User: The target is a DUF1491 family protein from Hyphomicrobiales.

Target sequence: MRITSELFVSQLMRRVFNDGGFAAVERKGAESAGAIYIVTRDRLGQVTLYAPAFQSLVEESGTRAFVREAQTEEVEFRARFEREARFDPDFWLVEIETSEPEKYLEILEA

Starting nanobody, numbered sequentially along its chain: QVQLVESGGGSVQAGGSLRLSCAASGKTSSIKVMGWFRQAPGKEREGVAALLVGLDFTYYADSVKGRFTVSLDNAKNTVYLQMNSLKPEDTALYYCAAGTVYDIKRLFNLNADYWGQGTQVTVSA

Predicted complex (target, then binder):
Amino acid sequence: MRITSELFVSQLMRRVFNDGGFAAVERKGAESAGAIYIVTRDRLGQVTLYAPAFQSLVEESGTRAFVREAQTEEVEFRARFEREARFDPDFWLVEIETSEPEKYLEILEA
Amino acid sequence: QVQLVESGGGSVQAGGSLRLSCAASGKTSSIKVMGWFRQAPGKEREGVAALLVGLDFTYYADSVKGRFTVSLDNAKNTVYLQMNSLKPEDTALYYCAAGTVYDIKRLFNLNADYWGQGTQVTVSA
């Protein structure tokens, strides 16, 4: 059985903090099974989104895997999640401050 | 809109324990992060411990890891700091702080939205 969304987020944040990085919860989602979106930002304000892989959305077993989306501006990023909230109001949005997101996330090739 | 009131400070010998309390009142539903800071004489205020409200996540400064525990009683809107194995270098004025975003880095950069008045902790050798 897959761990809850809240536990996944807490454990992810712990790993990032333990390495001297930082994390913030931009949107708290549903504790049990809310979809988890991870965001990183560069120094110029460009946003990289790591969205749940389709298999992670529909299966309750295994680790959560992510697909890296193309980098966007902050305004496009926010519009994306305004649309997402209309269909799924329970998602998590978590920022992690790292140059090596693959250290913390299982990222699938597109 | 939010008031924070600390209590539980006092004097104790090295190796002893104290429990600090911070009661929040007012518009407490806006609080997302709570934490404890301290300021020793002649030193800058520094973060000690914090937690994210509604998440199972706590953070501690290296100097207090394993000795201090932060916890929250949601029913009482009260955050606690259990301080064990106290050392003379823990002597300081201890402050409670709260923020309205889930961001411990922002809190520890002294960007808290609300501060308490402080409670003194003195640890004698």

All structures and binding outcomes here are computed predictions, not measurements.

What does Y59→L/Y102→I do to the binder?

Reply: Predicted affinity decreases sharply. In the starting design, our first template, Y59 in CDR2 rests against target F17, while Y102 in CDR3 contacts target V25 and K28 and forms a backbone-to-backbone hydrogen bond with V25. With both rings gone, the candidate has no reliable binding pose.

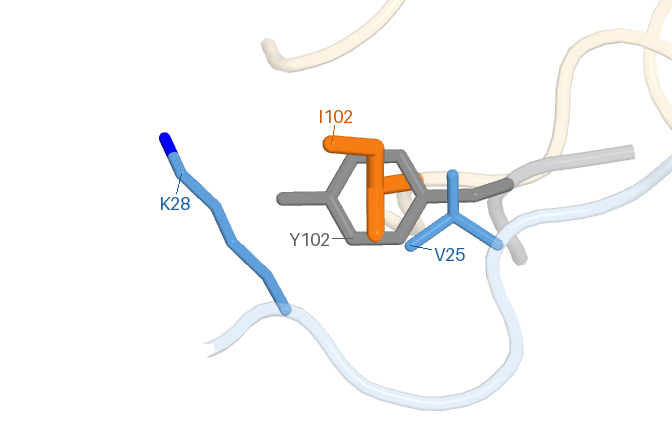
Y102→I beside target V25 and K28, with the old side chain gray, the new one orange and target residues blue. Here and below, any dashes link polar atoms that lie close in one sampled model; the text counts only contacts that most of the models share.

User: What about G54→P/K105→Y?

Reply: This candidate is predicted to bind far worse. Binder G54 only grazes the target, but K105 lies against target F22 and forms a salt bridge with E97. Tyrosine removes that charge and proline restricts the CDR2 backbone, so either might explain why no clear pose emerges.

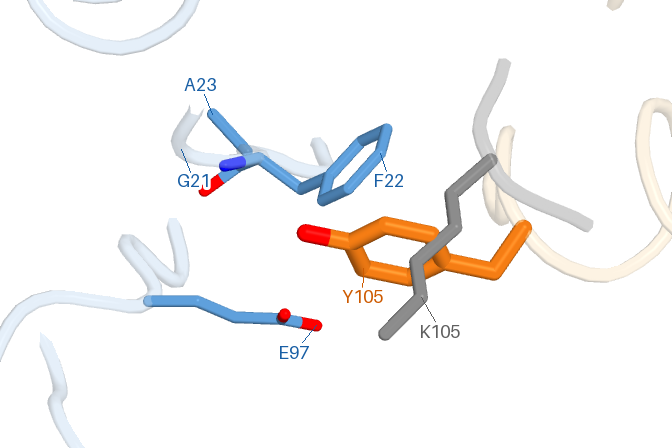
K105→Y overlaid on the template's pose, near target F22 and E97.

User: And Y102→V alone?

Reply: Predicted affinity falls steeply, and the binder's placement becomes uncertain. Valine could still offer a backbone hydrogen bond to target V25, which suggests that the large side chain against V25 and K28 is what is missed.

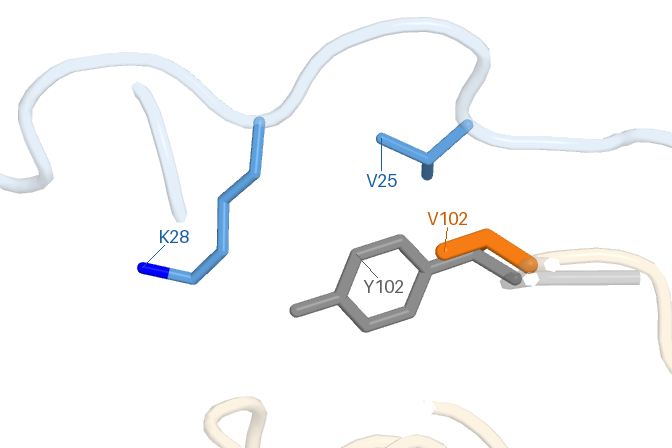
Y102→V overlaid on the template's pose, with target V25 and K28.

User: How does G54→Q/L55→T fare?

Reply: It is predicted to bind much worse. Binder L55 sits against target E6, K28 and W92. Threonine offers less nonpolar surface there, while glutamine adds bulk to the loop. The complex cannot be modeled confidently, and either mutation could be responsible.

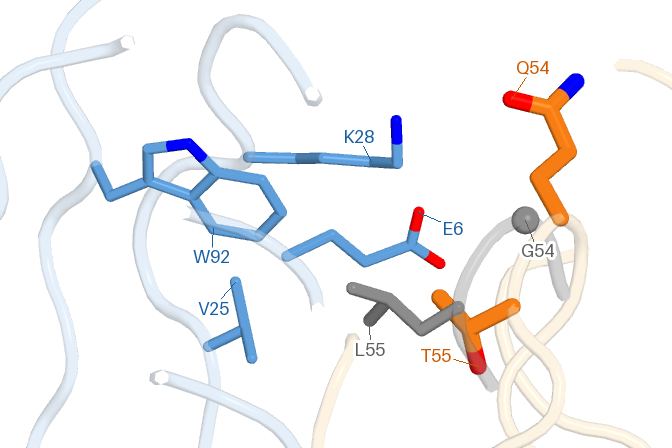
G54→Q/L55→T overlaid on the template's pose, with target E6, V25, K28 and W92.

User: What happens with L55→I/V101→G?

Reply: Predicted affinity increases, and this becomes the template. I55 keeps the contacts with target K28 and W92 but trades E6 for V25, plausibly a better partner for a hydrophobic side chain. Binder position 101 has no consistent target contact before or after, although glycine could contribute by changing the loop's flexibility.

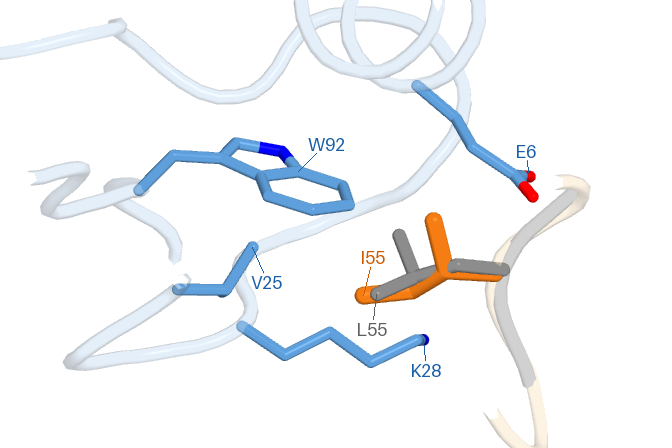
L55→I among target E6, V25, K28 and W92.

User: And I55→L/G101→A?

Reply: The candidate is predicted to bind worse. Leucine again touches target E6 instead of V25, and binder A101 makes no lasting contact. That fits a preference for isoleucine's shape, though position 101 has again changed alongside it.

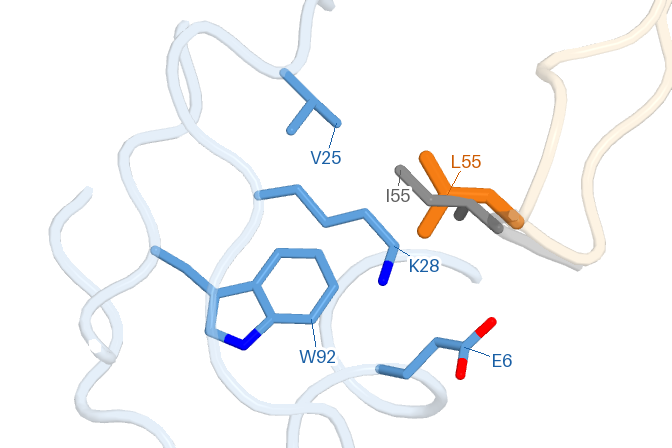
I55→L among target E6, V25, K28 and W92.

User: What does Y102→L do?

Reply: It brings a large decrease in predicted affinity, with no dependable pose. Leucine reaches farther than valine, yet apparently cannot replace the ring against target V25 and K28. Hydrophobicity alone seems insufficient here.

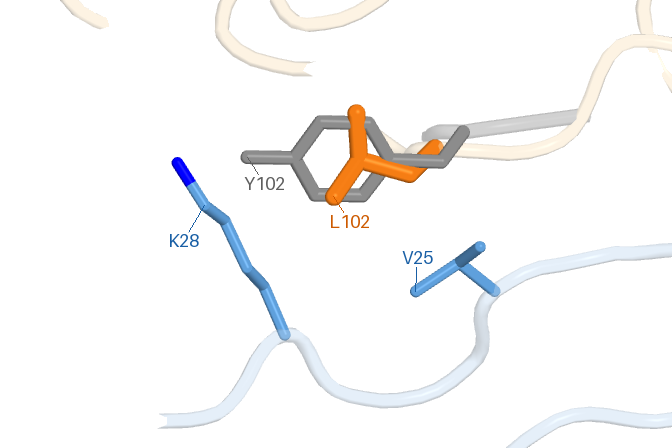
Y102→L beside target V25 and K28.

User: What does Y102→W do?

Reply: This candidate is predicted to bind better and becomes the template. W102 preserves the backbone hydrogen bond with target V25 and the packing against V25 and K28. Since the partners are unchanged, the gain may come from the broader ring covering valine and the nonpolar stretch of lysine more fully.

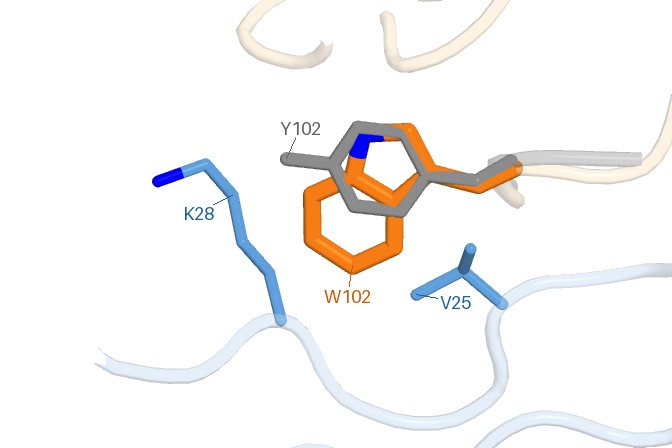
Y102→W beside target V25 and K28.

User: How about D103→N/F108→W?

Reply: Predicted affinity decreases greatly. In the template, D103 lies against target A24 and F108 has no consistent target contact. The candidate loses a negative charge and gains bulk in CDR3, but without a trustworthy pose, the contacts cannot explain the loss.

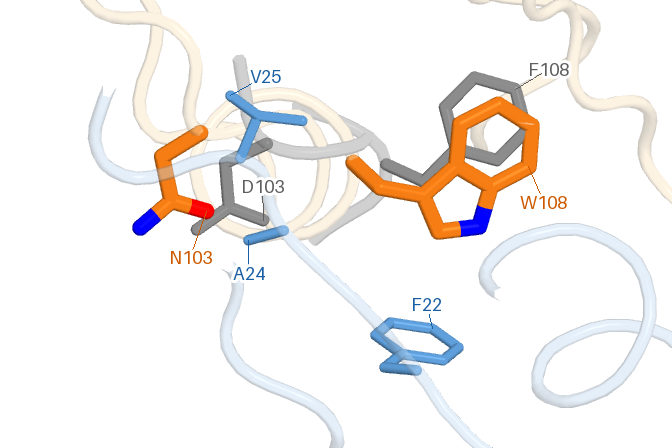
D103→N/F108→W with target F22, A24 and V25.

User: And F57→Y/T58→V?

Reply: The pair is predicted to bind far worse, leaving the pose unresolved. Binder F57 nestles against S10, M13, R14 and F17 on a target helix, and T58 has a backbone hydrogen bond to R14. Tyrosine's hydroxyl may be hard to accommodate there, or valine may disturb the neighboring backbone.

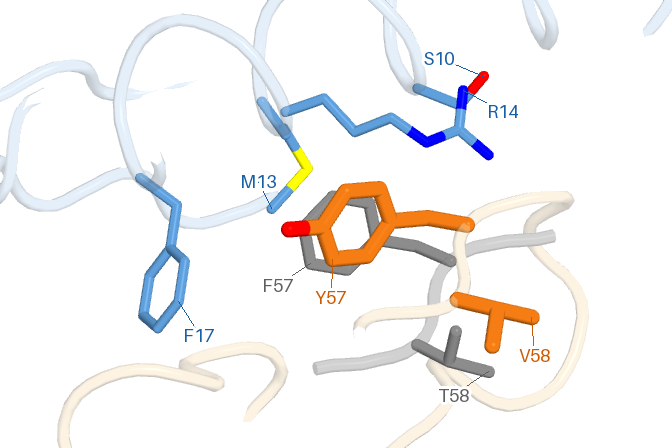
F57→Y/T58→V with target S10, M13, R14 and F17.

User: What comes of L52→D/F57→Y?

Reply: Predicted affinity drops sharply, and no convincing complex appears. Binder L52 and F57 both touch target M13 in the template. Burying a charged aspartate against methionine is probably costly, although its effect cannot be separated from the tyrosine's.

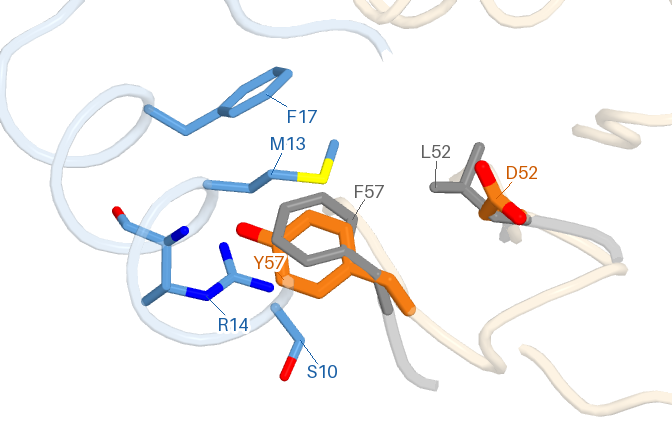
L52→D/F57→Y overlaid on the template's pose, with target S10, M13, R14 and F17.

User: How does I55→M/I104→H compare?

Reply: It is predicted to bind much worse. Binder I55 fits against target V25, K28 and W92, and I104 against target F17. Methionine is more flexible and histidine more polar, so either could loosen hydrophobic packing, but the new arrangement is too uncertain to tell.

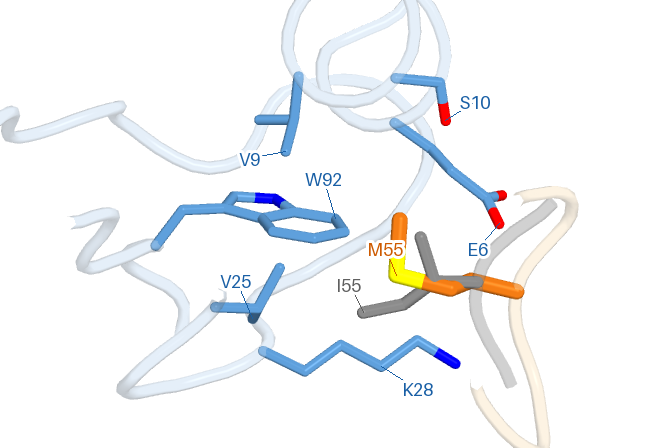
I55→M with nearby target residues including V25, K28 and W92.

User: What about G54→R/W102→Y?

Reply: Predicted affinity decreases substantially. Y102 keeps the backbone bond to target V25 and contacts with V25 and K28, but gives up the preferred tryptophan. Binder G54 brushes target E6 and K28, whereas R54 brushes only K28. Bringing two positive charges together may add to the cost.

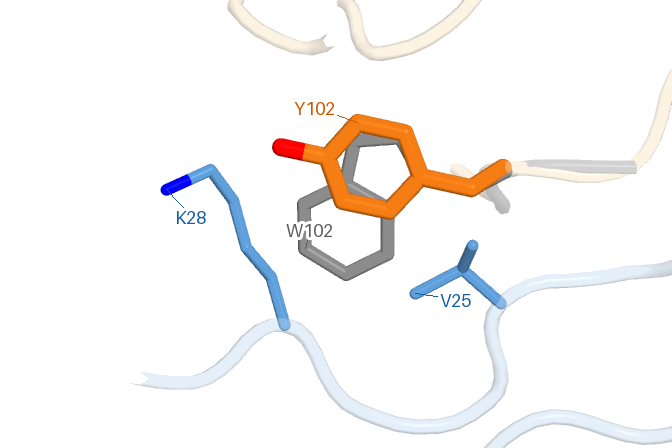
W102→Y beside target V25 and K28.

User: And K32→N/I55→L?

Reply: This candidate is predicted to bind far worse and cannot be placed reliably. Leucine may again forfeit the contact with target V25. Binder K32 in CDR1 has no steady partner on the target, so the contacts leave the size of the loss unexplained.

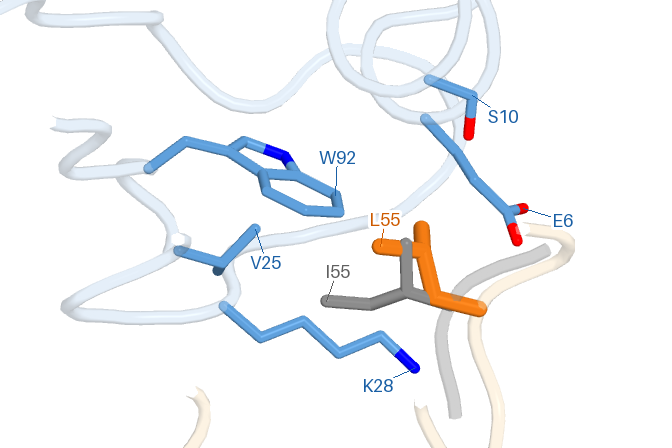
I55→L with target E6, S10, V25, K28 and W92.

User: What happens with D56→I/F57→Y?

Reply: There is a steep decrease in predicted affinity, with no settled pose. Binder D56 has a backbone hydrogen bond to target E6, and isoleucine might distort that part of the loop. Every candidate with Y57 in place of the helix-facing F57 fares badly, but each carries another mutation, so the hydroxyl remains only a suspect.

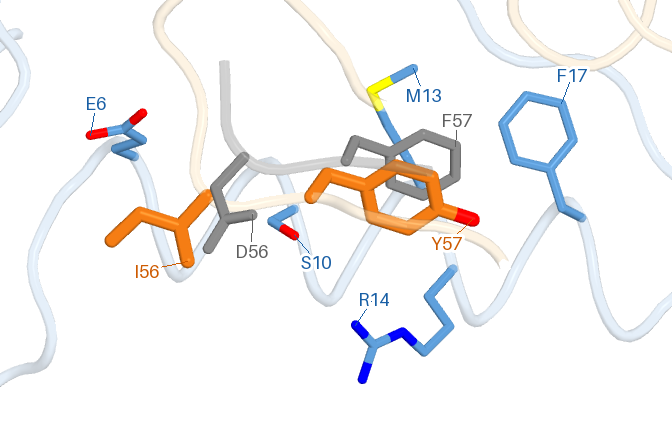
D56→I/F57→Y with target E6, S10, M13, R14 and F17.

User: What about D103→N by itself?

Reply: It is predicted to bind worse, though less severely than when paired with F108→W. N103 still rests against target A24. The two side chains are similar in size, so aspartate's charge or hydrogen-bonding pattern may matter in a way this contact does not reveal.

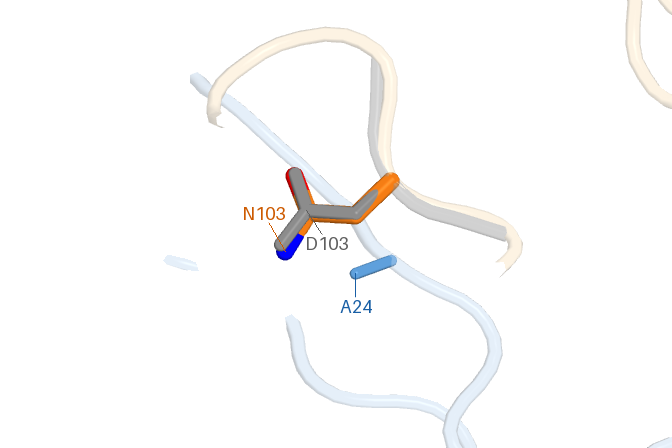
D103→N beside target A24.

User: And T58→Y?

Reply: Predicted affinity decreases sharply, and the binding mode becomes unclear. The template's hydrogen bond from T58 to target R14 involves backbone, but a bulky ring could still shift the geometry that the bond needs.

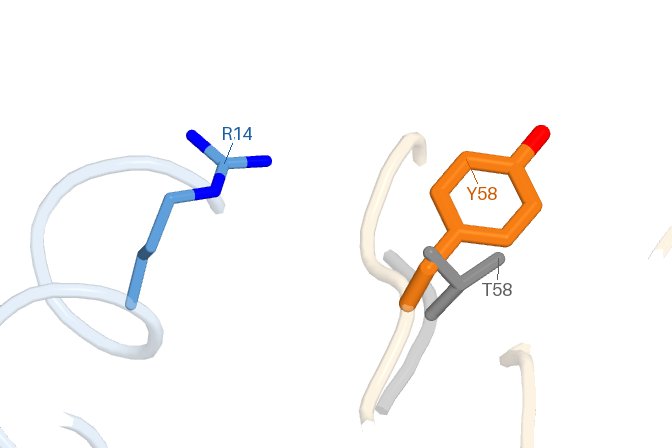
T58→Y beside target R14.

User: How does W102→V fare?

Reply: It is predicted to bind much worse, with no credible pose. As with the earlier valine and leucine here, the likely cause is losing a broad aromatic face against target V25 and K28.

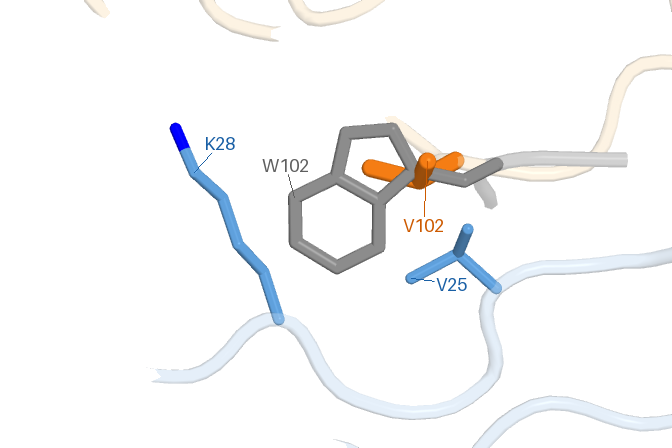
W102→V beside target V25 and K28.

User: What does G101→V/F108→W do?

Reply: Predicted affinity increases, making this the template. Neither position contacts the target consistently before or after, so the benefit may be indirect, perhaps through the shape of CDR3. Neither mutation can take the credit alone, but G101 is evidently dispensable and W108 acceptable in this combination.

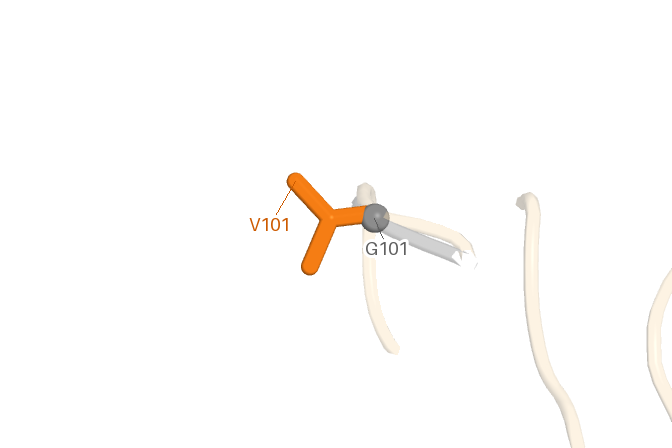
G101→V, with no target residue close enough to be drawn.

User: Which design is best overall?

Reply: The current template, which carries L55→I/Y102→W/F108→W and has its original V101 back. It is predicted to bind far better than the start, with a confidently modeled interface.

Its sequence: QVQLVESGGGSVQAGGSLRLSCAASGKTSSIKVMGWFRQAPGKEREGVAALLVGIDFTYYADSVKGRFTVSLDNAKNTVYLQMNSLKPEDTALYYCAAGTVWDIKRLWNLNADYWGQGTQVTVSA

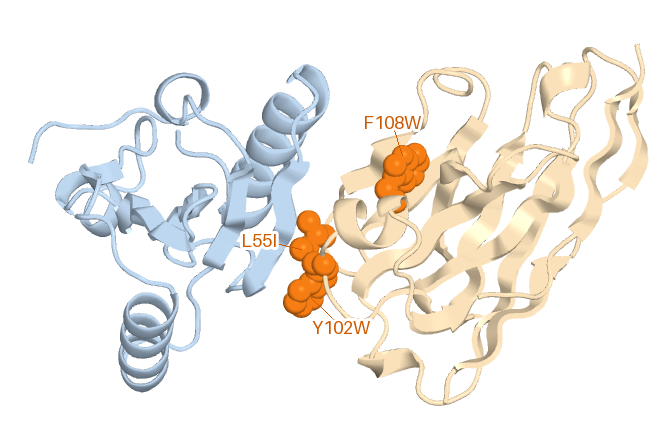
The whole final complex, with the target pale blue, the binder pale orange and side chains that differ from the start as orange spheres.

User: What does this target want from a binder?

Reply: The predictions favor hydrophobic cover for the target helix around M13 and F17, supplied by binder L52, F57, Y59 and I104. At target V25 and K28, they favor a large aromatic at binder position 102, tryptophan over tyrosine, with its backbone bonded to V25. Isoleucine appears to suit binder position 55, reaching that same patch and target W92.

The favored design also keeps binder D56 and T58 for backbone hydrogen bonds to target E6 and R14, D103 against target A24, and positively charged K105 opposite target E97. Binder V101 and W108 help as a pair without steady target contact.

The clearest things to avoid in the binder are aliphatic residues at 102, tyrosine at 58 and asparagine at 103. Paired mutations also argue, less directly, against replacing G54, removing the charge of K105, or adding polarity at 52, 55, 57 or 104.